Designing a minibinder against Escherichia coli YaeQ

The binder covers a stretch of beta strands and adjoining loops on YaeQ, an uncharacterized protein from Escherichia coli. This surface mixes aromatic side chains with polar and charged ones, and the 93-residue minibinder meets it mainly through two helices.

Target sequence: MALKATIYKATVNVADLDRNQFLDASLTLARHPSETQERMMLRLLAWLKYADERLQFTRGLCADDEPEAWLRNDHLGIDLWIELGLPDERRIKKACTQAAEVALFTYNSRAAQIWWQQNQSKCVQFANLSVWYLDDEQLAKVSAFADRTMTLQATIQDGVIWLSDDKNNLEVNLTAWQQPS

Starting binder sequence: GDDDEEDGLNEEELEELVAQRKRNSEEKIEMFFKIRKRGIKKIKEMYKNGDSRAAILEKAEAVIKQLKMMLGNIAHAYRRLMRAKRKLAEARQ

Every structure and effect on binding described here is computed by a model that predicts and assesses interfaces, and none is measured. Each step changes the reference, meaning the best binder so far, beginning with the starting design. Residues belong to the binder unless assigned to the target.

Step 1. What does tryptophan in place of Val63 do in helix 2? Result: Predicted binding is about the same, and the reference stays. Both side chains rest against target Leu17, so the much larger ring finds no additional partner.

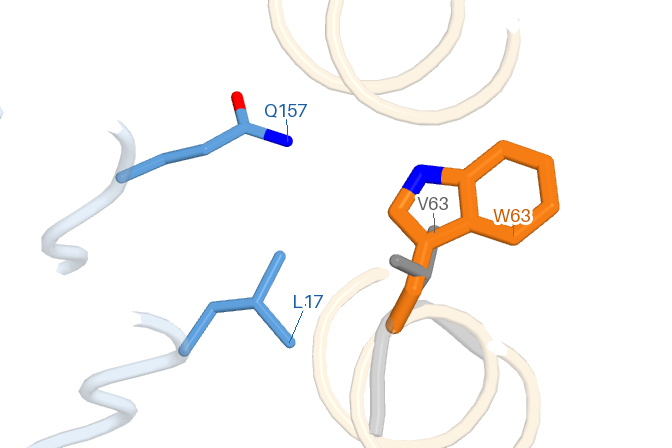
Tryptophan (orange) in place of Val63 (gray), with target Leu17 and Gln157 (blue). Only one of the repeated predictions is pictured each time, with dashes for its possible hydrogen bonds; the text counts only contacts that most of the models share.

Step 2. How does helix 1 take leucine in place of Lys28 and glutamine in place of Ile35? Result: The pair is predicted to impair binding greatly and is dropped. In the reference, Lys28 hydrogen-bonds to the target's Asp165 backbone and Asn169, while Ile35 lies against target Thr155, Gln157 and Trp162. Leucine's side chain cannot hydrogen-bond and glutamine is more polar than isoleucine, but the variant cannot be placed reliably, so its contacts are unknown.

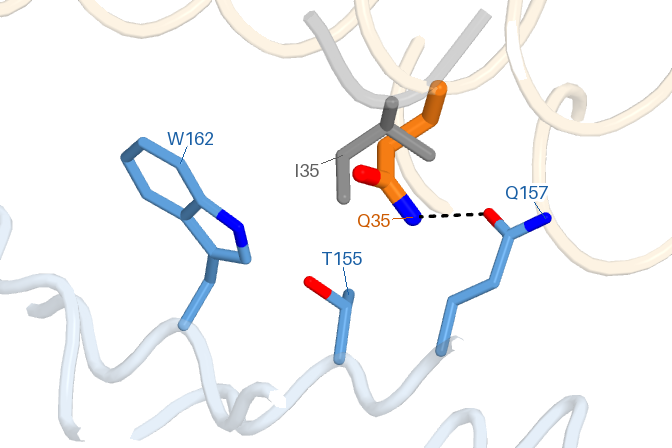
Glutamine in place of Ile35, with target Thr155, Gln157 and Trp162.

Step 3. What follows from tyrosine in place of Ile35 and isoleucine in place of Val63? Result: The design underperforms in silico and is set aside. Ile63 still meets target Leu17. Tyr35 reaches that leucine too, but loses the packing and backbone hydrogen bond with target Gln157. Gln66 also loses its bonds to the target backbone, suggesting that the added bulk disturbs the fit.

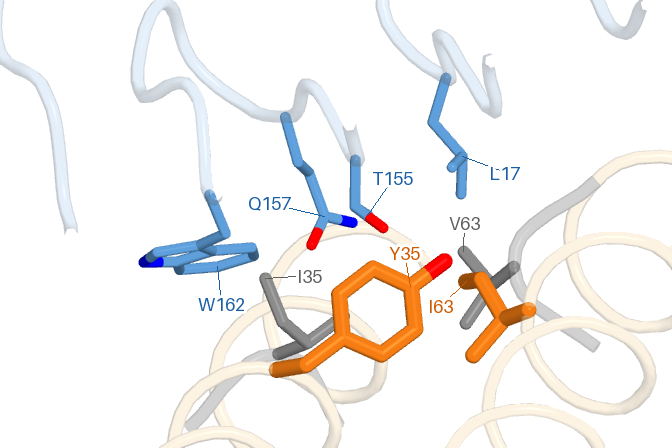
Tyrosine in place of Ile35 and isoleucine in place of Val63, with target Leu17, Thr155, Gln157 and Trp162.

Step 4. What happens with tyrosine in place of Asn24 and histidine in place of both Lys28 and Ile35, all in helix 1? Result: The modelled interaction gets much weaker, so the reference stands. Tyr24 spreads along target Asp165 through Asn169. His28 keeps a bond to target Asn169 but not to the Asp165 backbone, and His35 gains a bond to target Gln157 while leaving Trp162. These losses may outweigh the tyrosine's broader contact.

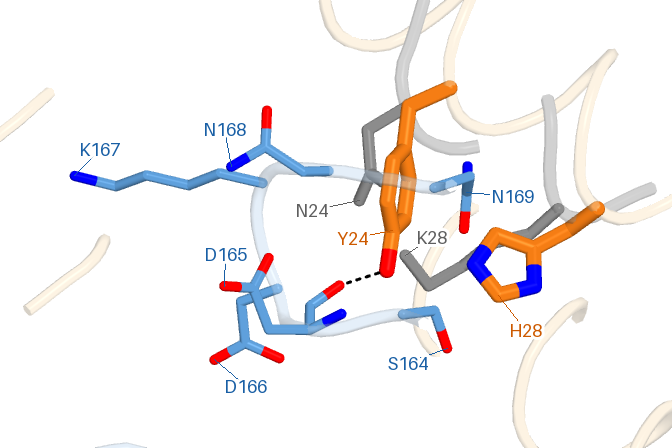
Tyrosine in place of Asn24 and histidine in place of Lys28, with target Ser164 through Asn169.

Step 5. How does the binder fare with phenylalanine in place of Glu27, histidine in place of Lys28 and leucine in place of Asn73? Result: It comes out far behind in the prediction and is discarded. The binder sits differently, without the hydrogen bonds that Glu27 and Lys28 make to target Asn169. Phe27 lies against the target's strands around Thr155 and Trp162, and Leu73 meets target Phe22. The new hydrophobic contacts apparently cannot replace the original polar ones.

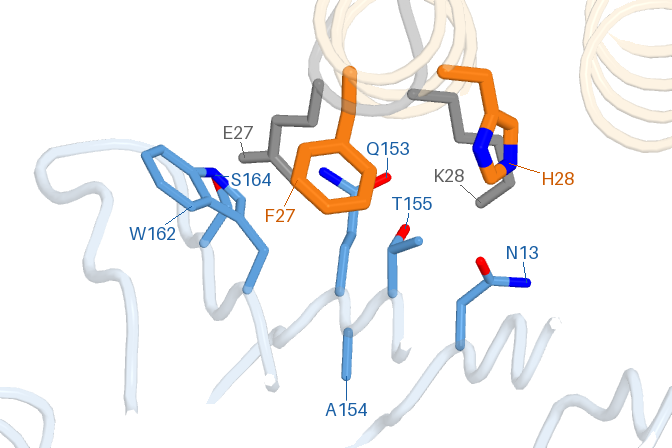
Phenylalanine in place of Glu27 and histidine in place of Lys28, with the old binder overlaid on the new pose near target Asn13, Gln153, Thr155 and Trp162.

Step 6. What is the effect of asparagine in place of Glu27 and arginine in place of Ile35? Result: The predicted effect is strongly negative, and neither change is kept. Asparagine shortens a side chain that reaches target Asn169, and arginine puts a long, charged group where isoleucine meets target Trp162. Either could be disruptive, but no dependable bound arrangement emerges to show how.

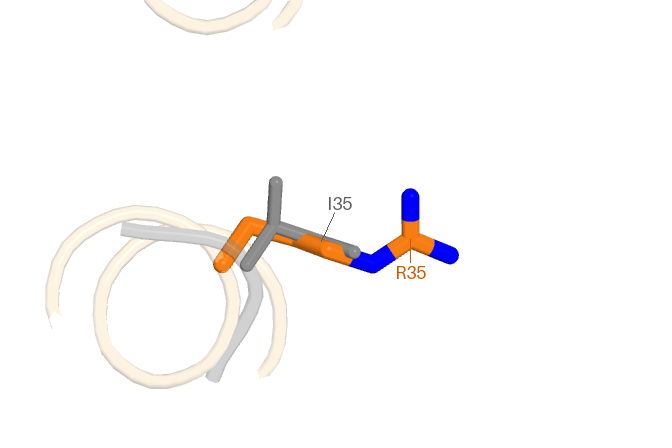
Arginine in place of Ile35, with the old binder overlaid on the new pose.

Step 7. What comes of arginine in place of Asn24, tyrosine in place of Lys34 and leucine in place of Lys65? Result: Together they are predicted to impair binding and are dropped. Arg24 bonds to the target backbone at Lys167 instead of Asp166, and Leu65 preserves the contact with target Phe22. Neither Tyr34 nor Ile35 now rests on target Trp162, a plausible source of the decline.

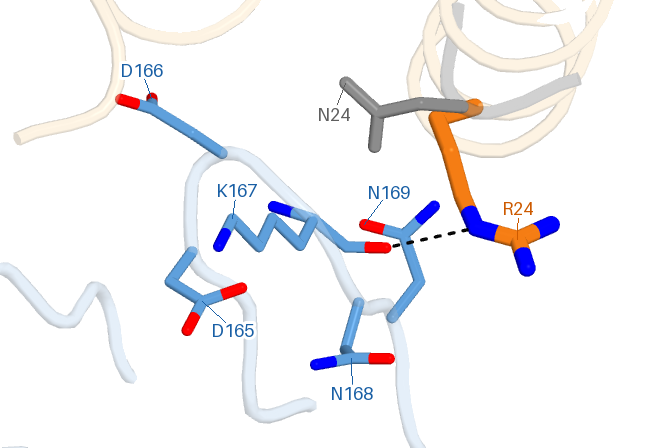
Arginine in place of Asn24, with target Asp165 through Asn169.

Step 8. What does histidine in place of Glu27 do? Result: The design is roughly level in silico, leaving the reference as it is. Histidine stays against target Asn169 without glutamate's hydrogen bond. That bond may be dispensable, or new salt bridges from Lys34 and Arg38 to target Glu171 may compensate.

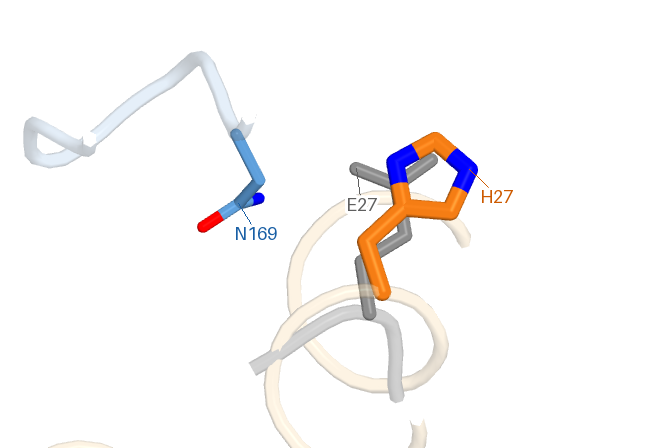
Histidine in place of Glu27, with target Asn169.

Step 9. How does valine in place of Met31, in helix 1, compare? Result: The modelled interaction gets weaker, so methionine stays. Its long, flexible side chain spans target Trp162 and Asn169, whereas the short, branched valine reaches only the tryptophan. Reach probably matters here, and valine is also less suited to a helix.

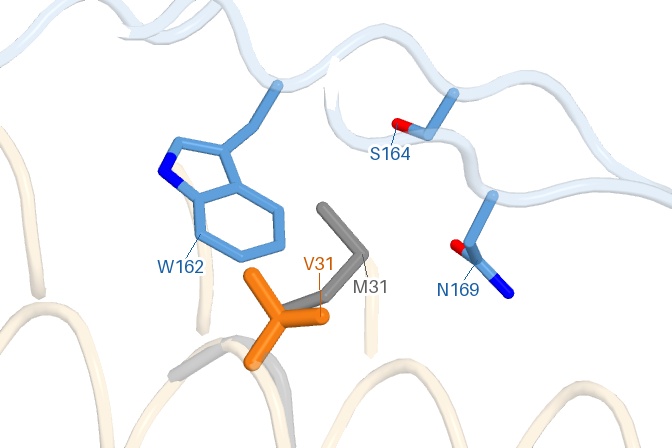
Valine in place of Met31, with target Trp162, Ser164 and Asn169.

Step 10. What happens with glutamine in place of Ile35, histidine in place of Arg38 and phenylalanine in place of Met69? Result: The predicted effect is about neutral, and the reference holds. Gln35 remains against target Thr155 and Trp162. His38 replaces a salt bridge to target Asp158 with a hydrogen bond and packing, while Phe69 meets target Gln153 instead of Phe22. These exchanges seem to balance.

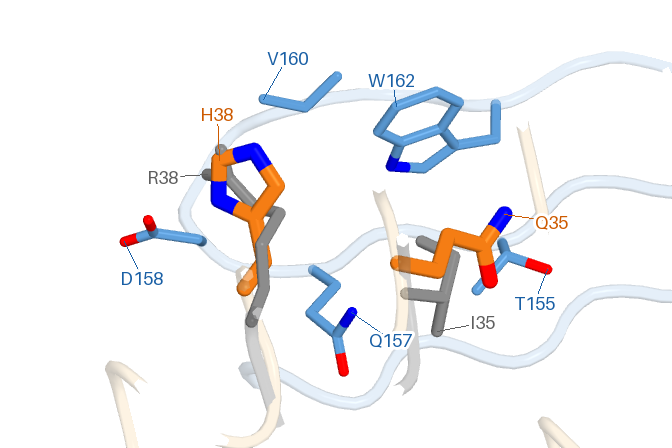
Glutamine in place of Ile35 and histidine in place of Arg38, with target Thr155, Gln157, Asp158 and Trp162.

Step 11. What does glutamine in place of Ile35 do alone? Result: Predicted binding hardly moves, and isoleucine is retained. Gln35 only grazes target Thr155 and Gln157, while Lys34 gains a salt bridge to target Glu171 that may offset the lost packing. This tolerance suggests that the large drop in step 2 comes from replacing Lys28, or from the combination.

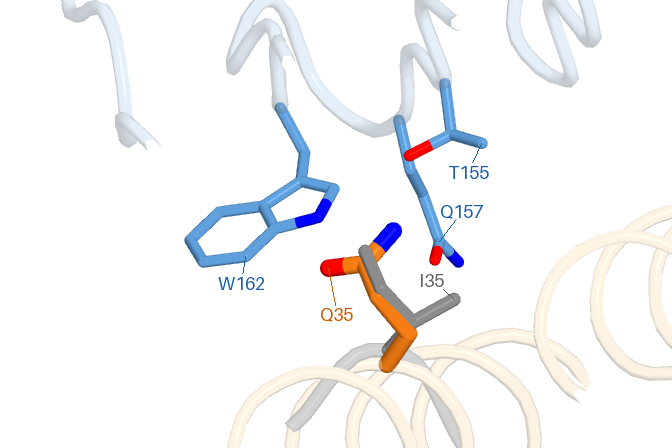
Glutamine in place of Ile35, beside target Thr155, Gln157 and Trp162.

Step 12. What is the effect of arginine in place of His76, in helix 2? Result: The design slightly outperforms the reference in silico and takes over that role. Histidine only brushes target Asp166, whereas the longer, positively charged arginine forms a salt bridge with this loop residue, which likely explains the small gain.

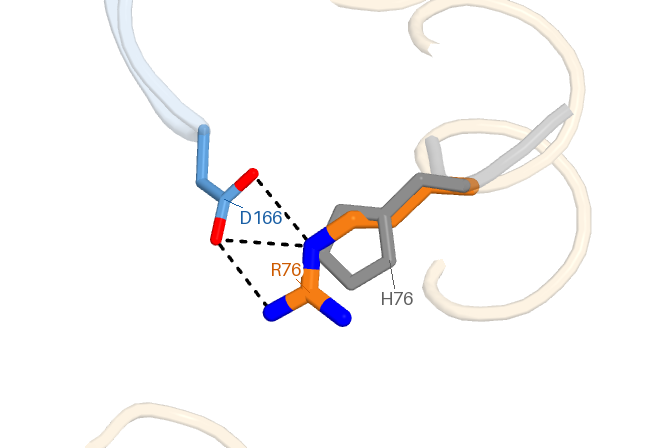
Arginine in place of His76, with target Asp166.

Step 13. How does serine in place of Lys28 fare? Result: It comes out far behind in the prediction, and lysine stays. Serine loses the hydrogen bonds to the target's Asp165 backbone and Asn169, and neighbouring Glu27 loses its own bond to that asparagine. Polarity alone seems insufficient: lysine's length and charged tip probably secure this part of helix 1.

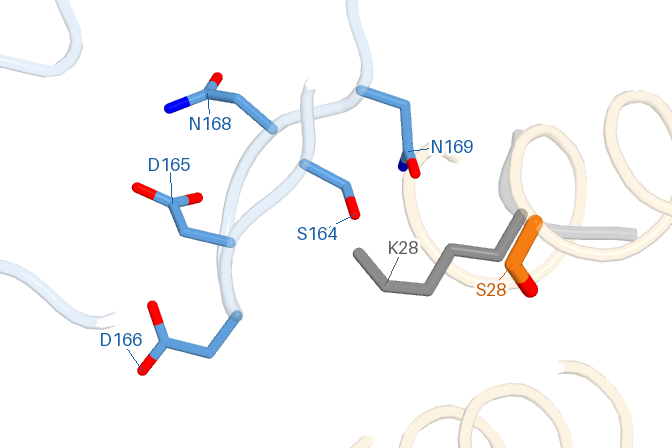
Serine in place of Lys28, with target Asp165, Asp166 and Asn169.

Step 14. What follows from alanine in place of Met31, valine in place of Ile35 and arginine in place of Asn73? Result: The predicted effect is probably negative, and the changes are not adopted. Arg73 keeps a hydrogen bond to target Gln153, adding packing there and a bond to the target's Leu152 backbone. However, Ala31 no longer reaches target Asn169, and Val35 leaves target Trp162. Trimming helix 1 may cost more than arginine adds.

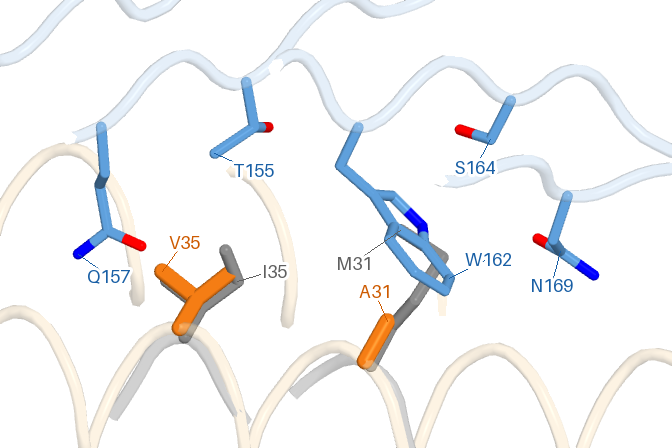
Valine in place of Ile35 and alanine in place of Met31, with target Thr155, Gln157, Trp162 and Asn169.

Step 15. What comes of aspartate in place of Gly1, glutamate in place of Gln66 and tyrosine in place of Arg76? Result: The combination is predicted to improve binding and becomes the reference. Asp1, in the terminal loop, has no lasting target contact, like the glycine before it. In helix 2, Glu66 trades glutamine's hydrogen bonds to the target backbone at Ala15 and Ile156 for one to target Thr155, whose hydroxyl suits a carboxylate. Tyr76 gives up the salt bridge to target Asp166, while Lys34 gains one to target Glu171 and Lys59 bonds to target Asn20. These mixed shifts do not clearly explain the gain, and no single change can be credited.

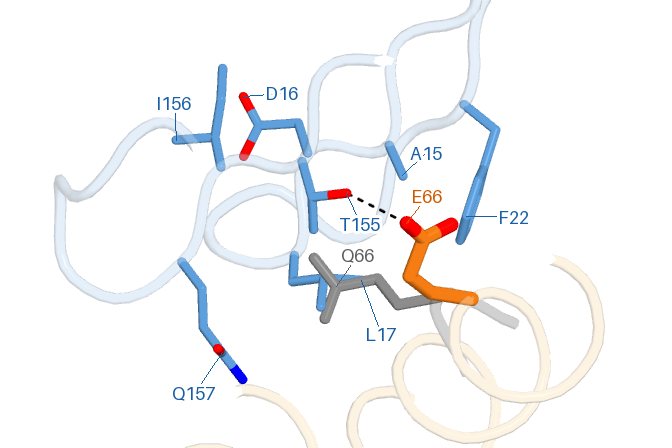
Glutamate in place of Gln66, with target Ala15, Leu17, Phe22, Thr155 and Ile156.

Step 16. How does helix 2 take leucine in place of Met69 and arginine in place of Asn73? Result: The modelled interaction gets slightly stronger, and both changes enter the reference. Met69 lies against target Asn13, whereas Leu69 meets target Phe22, a natural partner for a hydrophobic side chain. The longer Arg73 rests on target Gln153, which asparagine scarcely reaches in the preceding reference. Either change, or both, may help.

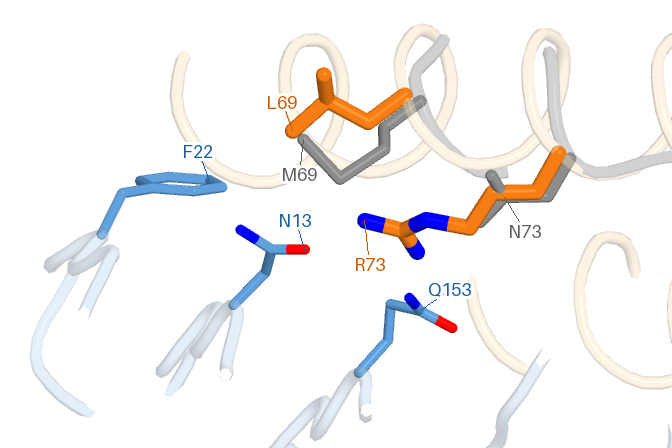
Arginine in place of Asn73 and leucine in place of Met69, with target Asn13, Phe22 and Gln153.

Step 17. What happens with glutamine in place of Ile35, methionine in place of Arg38 and glutamine in place of Lys59? Result: The design underperforms severely in silico, and the reference is unchanged. It has no trustworthy placement from which to read contacts. In the reference, Arg38 lies against target Gln157, and Lys59 bonds to the target's Leu17 backbone and Asn20. Since an earlier reference tolerates Gln35, removing two positive charges near a surface rich in acidic residues is a possible cause.

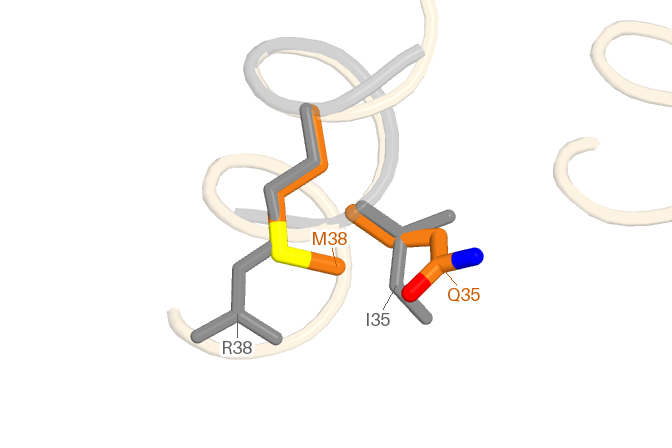
Glutamine in place of Ile35 and methionine in place of Arg38, with the old binder overlaid on the new pose.

The best design is the one from step 16, which comes out far ahead of the start in the prediction and has a confidently modelled interface. It carries aspartate in place of Gly1, glutamate in place of Gln66, leucine in place of Met69, arginine in place of Asn73 and tyrosine in place of His76.

Final binder sequence: DDDDEEDGLNEEELEELVAQRKRNSEEKIEMFFKIRKRGIKKIKEMYKNGDSRAAILEKAEAVIKELKLMLGRIAYAYRRLMRAKRKLAEARQ

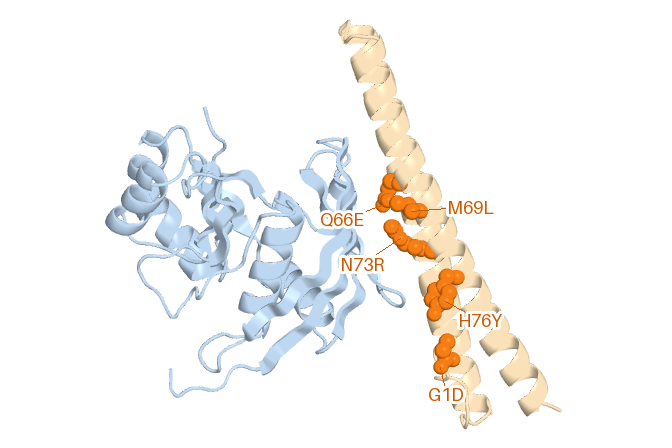
The whole final complex, with the target pale blue, the binder pale orange and the side chains that differ from the start as orange spheres.

On helix 1, the predictions favor polar side chains facing the target from Asp165 to Asn169, followed by packing around target Trp162. The clearest evidence supports a long hydrogen-bond donor, lysine, at position 28 and a long, flexible hydrophobic residue, methionine, at 31. Asn24 and Glu27 add hydrogen bonds, though histidine is tolerated at 27. Position 35 suits isoleucine and accepts glutamine as a lone change.

On helix 2, the predictions favor Glu66 bonding to target Thr155, hydrophobic Leu69 on target Phe22 and the long Arg73 on target Gln153, with Lys59 donating hydrogen bonds near target Asn20 and Tyr76 and Arg80 meeting target Asp166. These preferences rest on grouped changes and modelled contacts, so they are less certain individually. The predictions argue against replacing Lys28 or shortening Met31 and, more tentatively, against aromatic or charged side chains at position 35 and removing Arg38 and Lys59 together.